A phenylalanine in a loop is the most distinctive feature of this site: an aromatic ring at the edge of a surface crowded with aspartates and glutamates. The target is a DUF2283 domain-containing protein from the SAR202 cluster, and the binder is an antibody Fv. Every structure here is computed, and so is every effect on binding, judged from how a prediction model rates the interface; nothing is measured.

Target sequence: MKITYDQETDTITIRFKDVLVSESDELQEGMVADFDGEGNIVGLEIFEASKRVTQPQNLIFESKGHPVSGSAAA

Starting binder, heavy chain then light chain: VH: QVQLQQSGTELKKPGASVKISCKATGYTITIFSMEWIKQRPGHGLEWIGEIDPEDDETNYNENFKGKATFTANTSSNTVYMQLSSLTSEDSAVYYCARILGGGHIIYWGQGTLVTVSA VL: DIVMTQSQKFMSTSVGDRVSVTCKASQNVGYYLAWYQEKPGQSPKTLIYSIKQRASGVPDRFTGSASGTDFTLTITNVQSEDLAEYFCQQTVQYPRTFGGGTKLEIK

Residues are numbered sequentially along each chain, not by an antibody scheme. The ring is target Phe47, and light-chain Tyr49, Ser50 and Gln53 pack against it. Around it lie the acids, including Asp6, Glu8, Asp25, Glu26, Asp34 and Glu45. Each trial mutates the parent sequence, meaning the best design so far.

## Trial 1

Heavy-chain Leu100, in CDR-H3, packs on target Asp6 and Thr9. Light-chain Tyr31, in CDR-L1, lies against Ser24, Asp25, Glu26 and Val32. Is binding to the target worse or better with heavy-chain Leu100Tyr and light-chain Tyr31Phe together?

Worse, by prediction, so the parent sequence stays. The model settles on no reliable placement for the variant, so its new contacts can't be read, and the pair leaves open which mutation does the harm.

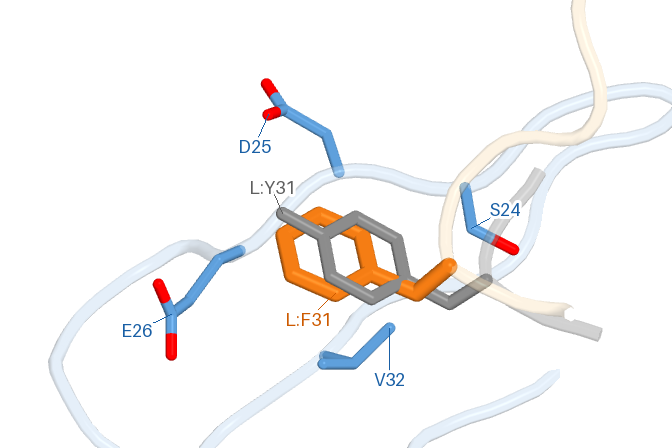
Light-chain Tyr31Phe near target Ser24, Asp25, Glu26 and Val32, with the old side chain gray, the new one orange and target residues blue. The close-ups each come from a single predicted structure, whose polar contacts are dashed; the text counts only contacts that most of the models share.

## Trial 2

Light-chain Tyr31 is mutated again, alongside Tyr49, a framework residue on Thr9 and Phe47, and heavy-chain Gly102, a CDR-H3 residue that only grazes Thr13. What is the expected affinity change for the heavy-chain Gly102Pro, light-chain Tyr31Pro and Tyr49Arg variant?

A decrease, and the parent sequence is kept. Again no dependable pose emerges. One likely factor is that the mutations remove two aromatic rings from the interface, though their effects aren't separated.

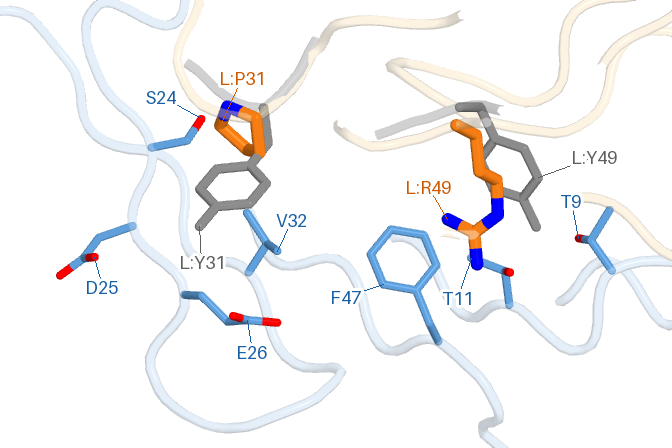
Light-chain Tyr49Arg and Tyr31Pro, laid onto the earlier design's pose, near target Thr9, Phe47, Asp25 and Glu26.

## Trial 3

Heavy-chain Tyr107, in CDR-H3, hydrogen-bonds to and packs on Glu8. Light-chain Gly30 brushes Ser24, next to Tyr31 on its patch of Ser24, Asp25, Glu26 and Val32. Would the heavy-chain Tyr107His, light-chain Gly30Gln and Tyr31Arg variant be a stronger or a weaker candidate for binding the target?

Weaker, it seems from the model, and the parent sequence stands. The pose is too uncertain to read. Arginine is the opposite charge to Asp25 and Glu26, so perhaps charge alone doesn't make up for the lost ring.

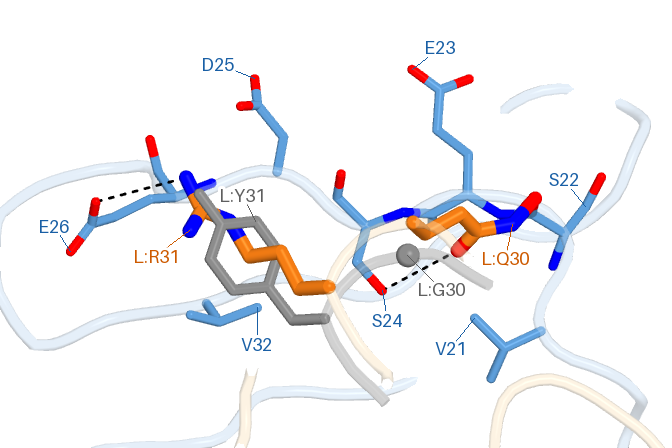
Light-chain Tyr31Arg and Gly30Gln near target Ser24, Asp25, Glu26 and Val32.

## Trial 4

Tyr31Phe returns in the light chain, now with heavy-chain Tyr107Asn and light-chain Ser56His. Tyr31 and Tyr107 have the contacts already described; Ser56, in CDR-L2, has no steady contact with the target. Is binding worse or better with these three mutations?

Much better, the model predicts, and this variant becomes the parent sequence. Asn107 keeps the hydrogen bond to Glu8 without the packing. Phe31 holds the whole tyrosine patch and adds a backbone hydrogen bond to Ser24. His56 just reaches Glu8, while heavy-chain Leu100 lets go of Thr9. Phenylalanine loses only a hydroxyl, which probably explains why the ring's contacts survive. Credit for the gain is shared.

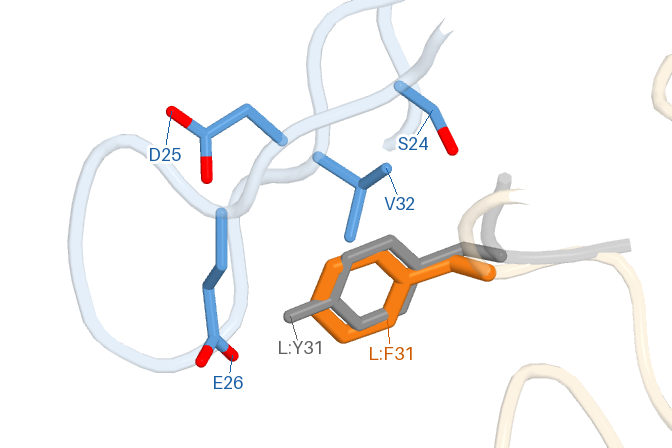
Light-chain Tyr31Phe near target Ser24, Asp25, Glu26 and Val32.

## Trial 5

Heavy-chain His104, in CDR-H3, hydrogen-bonds to Glu45. Light-chain Gln53, in CDR-L2, packs on Phe47, and Gly30 lightly touches Ser24. What is the expected affinity change for the heavy-chain His104Asn, light-chain Gly30Gln and Gln53Ile variant?

A large decrease, so the parent sequence is unchanged. With no trustworthy pose, the contacts can't say which mutation matters most. Gly30Gln was also part of trial 3, but neither trial tests it alone.

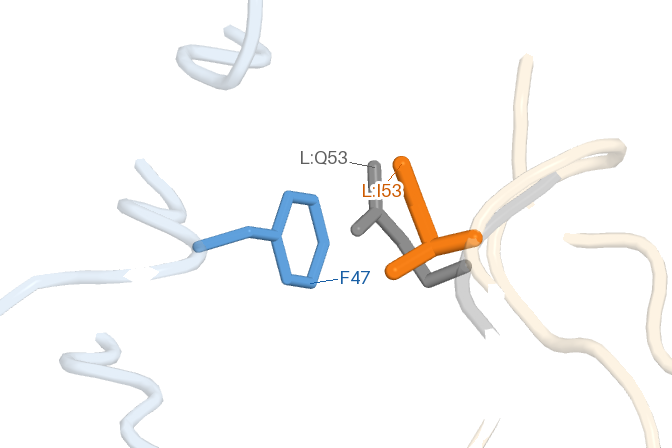
Light-chain Gln53Ile, laid onto the earlier design's pose, near target Phe47.

## Trial 6

Light-chain Tyr32, in CDR-L1, hydrogen-bonds to Asp34 and packs on Asp34 and Glu45. Heavy-chain Gly102 skims Thr13 and Glu45. Would the heavy-chain Gly102Ser, light-chain Tyr32Thr variant be a stronger or a weaker candidate?

Weaker, by the model's reckoning; the parent sequence remains. Ser102 now packs on Glu45, heavy-chain Ile31 gains a backbone hydrogen bond to Lys2, and the light-chain Tyr49 side chain bonds to the backbone of Thr9. But Thr32 only skims Ser24 and Asp34, and losing the Asp34 hydrogen bond may outweigh those gains.

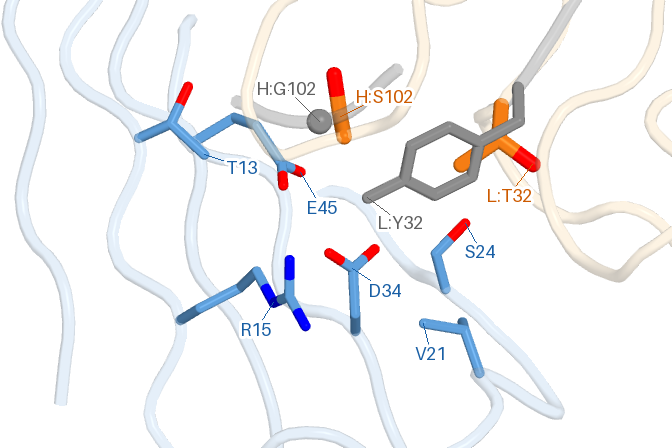
Light-chain Tyr32Thr and heavy-chain Gly102Ser near target Asp34, Glu45, Ser24 and Thr13.

## Trial 7

In CDR-H1, heavy-chain Ile31 grazes Lys2 and Thr4, and Phe32 packs on Thr4 and Asp6. Light-chain Phe31 covers Ser24, Asp25, Glu26 and Val32, with its backbone hydrogen-bonded to Ser24. Is binding worse or better with heavy-chain Ile31Leu and Phe32Gly plus light-chain Phe31Gly?

Much worse, according to the prediction, and the parent sequence holds. No firm pose results. Glycine has no side chain, so two aromatic contacts are probably lost at once.

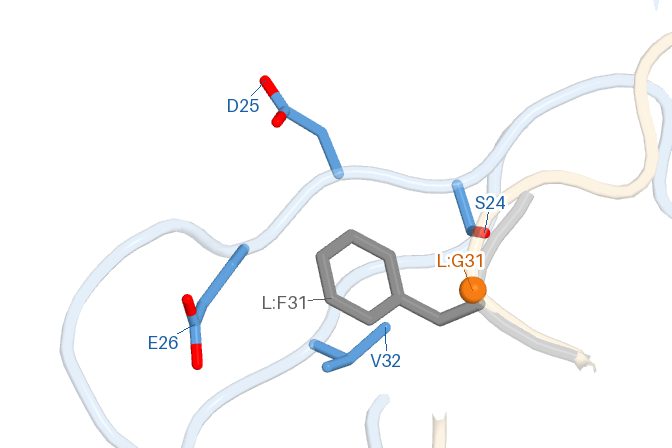
Light-chain Phe31Gly, laid onto the earlier design's pose, near target Ser24, Asp25, Glu26 and Val32.

## Trial 8

Light-chain Tyr32 still bonds to Asp34 and packs on Asp34 and Glu45. Light-chain Val92, in CDR-L3, packs on Val21. What is the expected affinity change for the light-chain Tyr32His, Val92Ile variant?

An increase, and the variant becomes the parent sequence. His32 keeps the Asp34 hydrogen bond but not the packing, Ile92 stays on Val21, and heavy-chain Ile31 gains a backbone hydrogen bond to Lys2. Histidine can carry a positive charge, which may suit this acidic spot, though the trial doesn't separate it from Ile92.

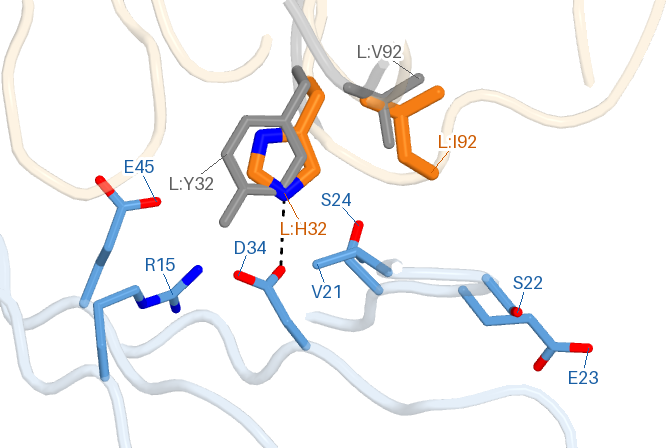
Light-chain Tyr32His and Val92Ile near target Asp34, Glu45 and Val21.

## Trial 9

Light-chain Tyr49 packs on Thr9 and Phe47. Light-chain Thr91, in CDR-L3, has no steady contact with the target. Would the light-chain Tyr49Phe, Thr91Ser variant be a stronger or a weaker candidate?

Stronger, it seems from the model, and it becomes the parent sequence. Phe49 keeps both contacts and Ser91 still makes none, so the contacts don't account for the gain. A less polar ring beside Phe47 may help.

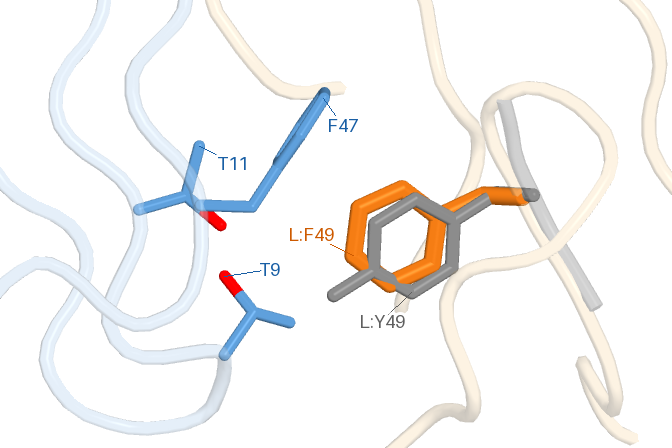
Light-chain Tyr49Phe near target Thr9, Thr11 and Phe47.

## Trial 10

Three light-chain residues change. Phe31 packs on Asp25, Glu26 and Val32 with a backbone bond to Ser24, His32 hydrogen-bonds to Asp34, and Ile92 packs on Val21. Is binding worse or better with Phe31His, His32Tyr and Ile92Thr?

Much worse, the model predicts; the parent sequence is retained. His31 keeps the backbone bond but loses Glu26, while Tyr32 keeps its bond and packs on Asp34. Thr92 merely grazes Leu20 and Val21, perhaps because it is smaller and more polar than isoleucine.

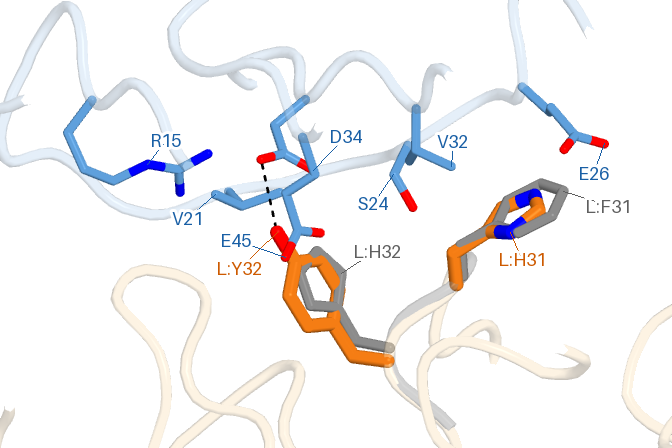
Light-chain Phe31His and His32Tyr near target Ser24, Glu26, Val32 and Asp34.

## Trial 11

Heavy-chain His104 hydrogen-bonds to Glu45, and light-chain Phe49 packs on Thr9 and Phe47. What is the expected affinity change for the heavy-chain His104Tyr, light-chain Phe49Ile variant?

A decrease, leaving the parent sequence in place. Tyr104 keeps its bond and adds packing on Glu45, and heavy-chain Val2 gains packing and a backbone hydrogen bond at Glu8. Ile49, however, keeps Phe47 but loses Thr9, and its lack of an aromatic ring may be the cost.

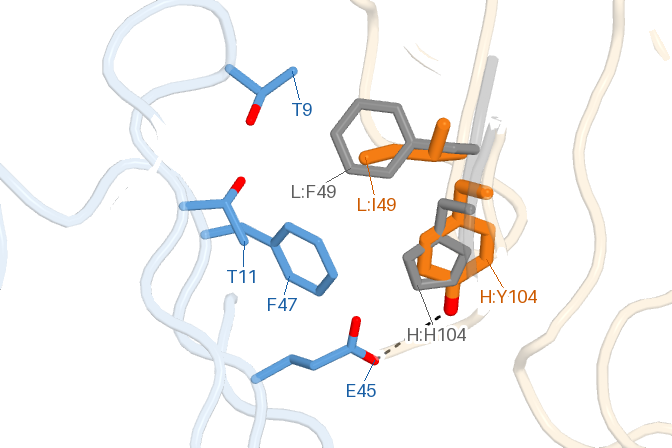
Light-chain Phe49Ile and heavy-chain His104Tyr near target Thr9, Phe47 and Glu45.

## Trial 12

Heavy-chain Ile31 makes a backbone hydrogen bond to Lys2, and light-chain Ile92 packs on Val21. Would the heavy-chain Ile31Glu, light-chain Ile92Val variant be a stronger or a weaker candidate?

Weaker, on the model's evidence, so the parent sequence stays. Glu31 only grazes Lys2 and Thr4, although heavy-chain Asp52 now forms a salt bridge with Lys2. Val92 still packs on Val21. Lys2 might welcome a glutamate, but the added negative charge probably sits poorly in so acidic a site.

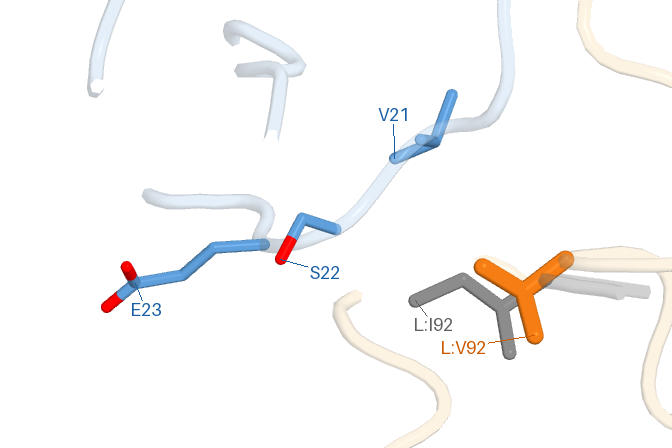
Light-chain Ile92Val near target Val21, Ser22 and Glu23.

## Trial 13

Light-chain His32 bonds to Asp34, Phe49 packs on Thr9 and Phe47, and His56 packs on Glu8. Is binding worse or better with His32Tyr, Phe49Tyr and His56Ser, all in the light chain?

Worse, by prediction, and the parent sequence continues. Tyr32 actually gains contacts, bonding to Asp34 and Glu45 and packing on Ser24 and Asp34. Tyr49 matches Phe49, while Ser56 only brushes Glu8. The contacts don't clearly explain the loss.

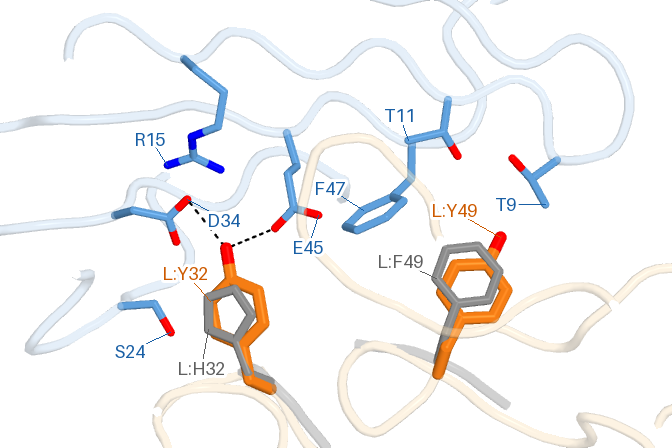
Light-chain His32Tyr and Phe49Tyr near target Asp34, Glu45, Thr9 and Phe47.

## Trial 14

Heavy-chain Arg98, in CDR-H3, forms salt bridges with Asp6 and Glu8, and Gly101 grazes Thr13 and Arg15. Light-chain Phe31 sits on its usual patch. What is the expected affinity change for the heavy-chain Arg98Lys and Gly101Ser, light-chain Phe31Gln variant?

A large decrease; the parent sequence is kept. Lys98 holds Asp6 but loses Glu8, a plausible part of the cost. Ser101 packs on Thr13 and Arg15, and Gln31 keeps the backbone bond to Ser24 but gives up Glu26.

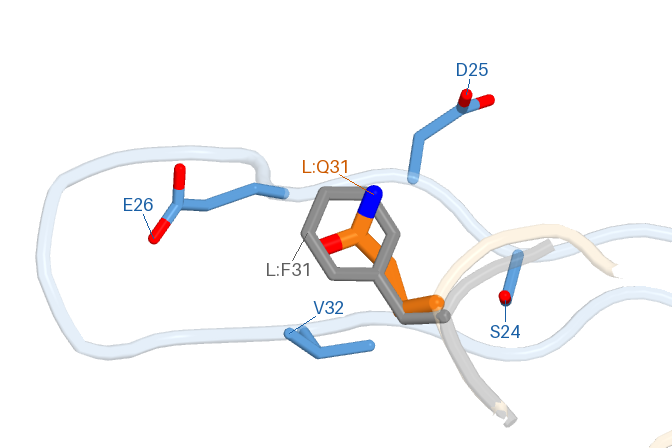
Light-chain Phe31Gln near target Ser24, Asp25, Glu26 and Val32.

## Trial 15

Heavy-chain Leu100 packs on Asp6 and Thr11. Light-chain Asn28, in CDR-L1, skims Ser22 and Glu23, and Ser50, in CDR-L2, packs on Phe47. Would the heavy-chain Leu100Ile, light-chain Asn28Arg and Ser50Asn variant be a stronger or a weaker candidate?

Much weaker, it appears from the model, and the parent sequence stands. Ile100 and Asn50 keep their contacts, Arg28 gains a salt bridge with Glu23, and heavy-chain Ile106 gains packing on Glu8. The visible loss is the hydrogen bond from heavy-chain His104 to Glu45, which may contribute.

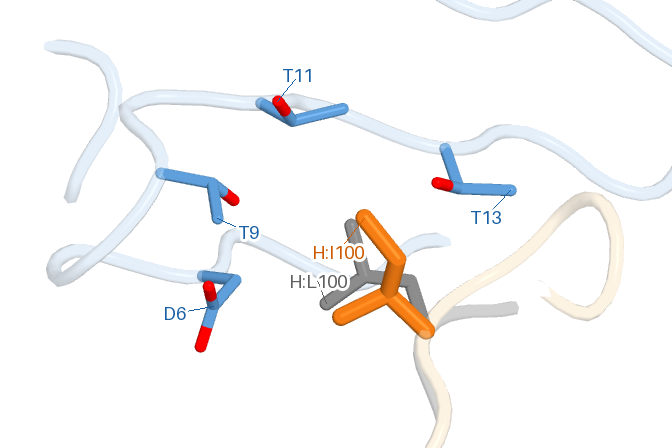
Heavy-chain Leu100Ile near target Asp6, Thr9, Thr11 and Thr13.

## Trial 16

Heavy-chain Asn107 hydrogen-bonds to Glu8, and light-chain Gly30 brushes Ser24. Is binding worse or better with heavy-chain Asn107Tyr and light-chain Gly30Ala?

Much worse, in the model's view, so the parent sequence is unchanged. Tyr107 keeps the bond and packs on Glu8, and Ala30 packs on Glu23 and Ser24. Yet heavy-chain Arg98 loses its salt bridge with Glu8, possibly because the bulkier tyrosine competes for that residue.

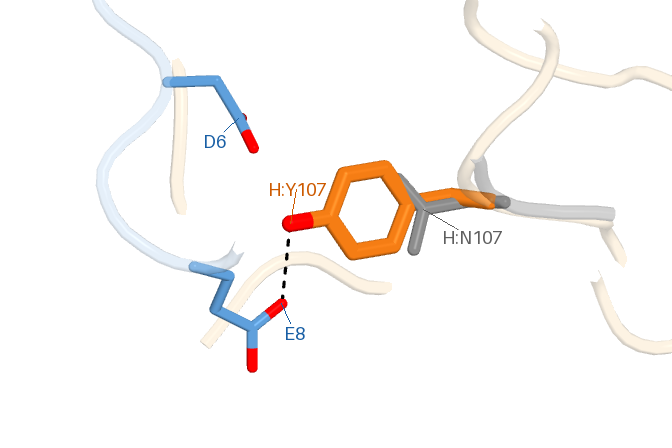
Heavy-chain Asn107Tyr near target Asp6 and Glu8.

## What this target wants

The best design overall is the variant from trial 9, predicted to bind far better than the starting binder.

Final binder, heavy chain then light chain: VH: QVQLQQSGTELKKPGASVKISCKATGYTITIFSMEWIKQRPGHGLEWIGEIDPEDDETNYNENFKGKATFTANTSSNTVYMQLSSLTSEDSAVYYCARILGGGHIINWGQGTLVTVSA VL: DIVMTQSQKFMSTSVGDRVSVTCKASQNVGFHLAWYQEKPGQSPKTLIFSIKQRAHGVPDRFTGSASGTDFTLTITNVQSEDLAEYFCQQSIQYPRTFGGGTKLEIK

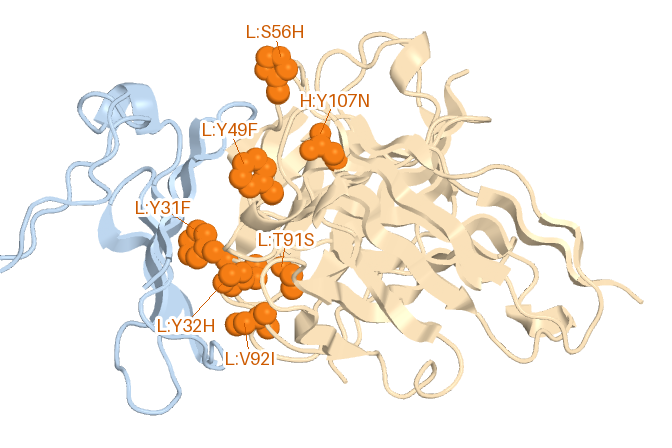
The whole final complex, target pale blue and binder pale orange, with side chains that differ from the start shown as orange spheres.

The predictions favor a binder that meets the acids with a few well-placed polar or positive groups and keeps rings and greasy side chains between them. In the heavy chain, that means Arg98 for Asp6 and Glu8, a compact Asn107 for Glu8, His104 for Glu45, and Phe32 and Leu100 for packing around Asp6. In the light chain, Phe31 covers the patch from Ser24 to Val32, His32 bonds to Asp34, Phe49 rests on Thr9 and Phe47, Ile92 meets Val21, and Lys52, never mutated here, bridges Glu26 and Glu29.

The predictions caution against replacing the ring at light-chain 31: proline, arginine, glycine, histidine and glutamine all appear only in losing variants. They also give no support to changing light-chain Gly30, or to putting arginine or isoleucine at light-chain 49. Extra contacts are no guarantee, since several losing variants gain them. Because every trial combines mutations, each of these preferences is a lead to test singly, not a settled rule.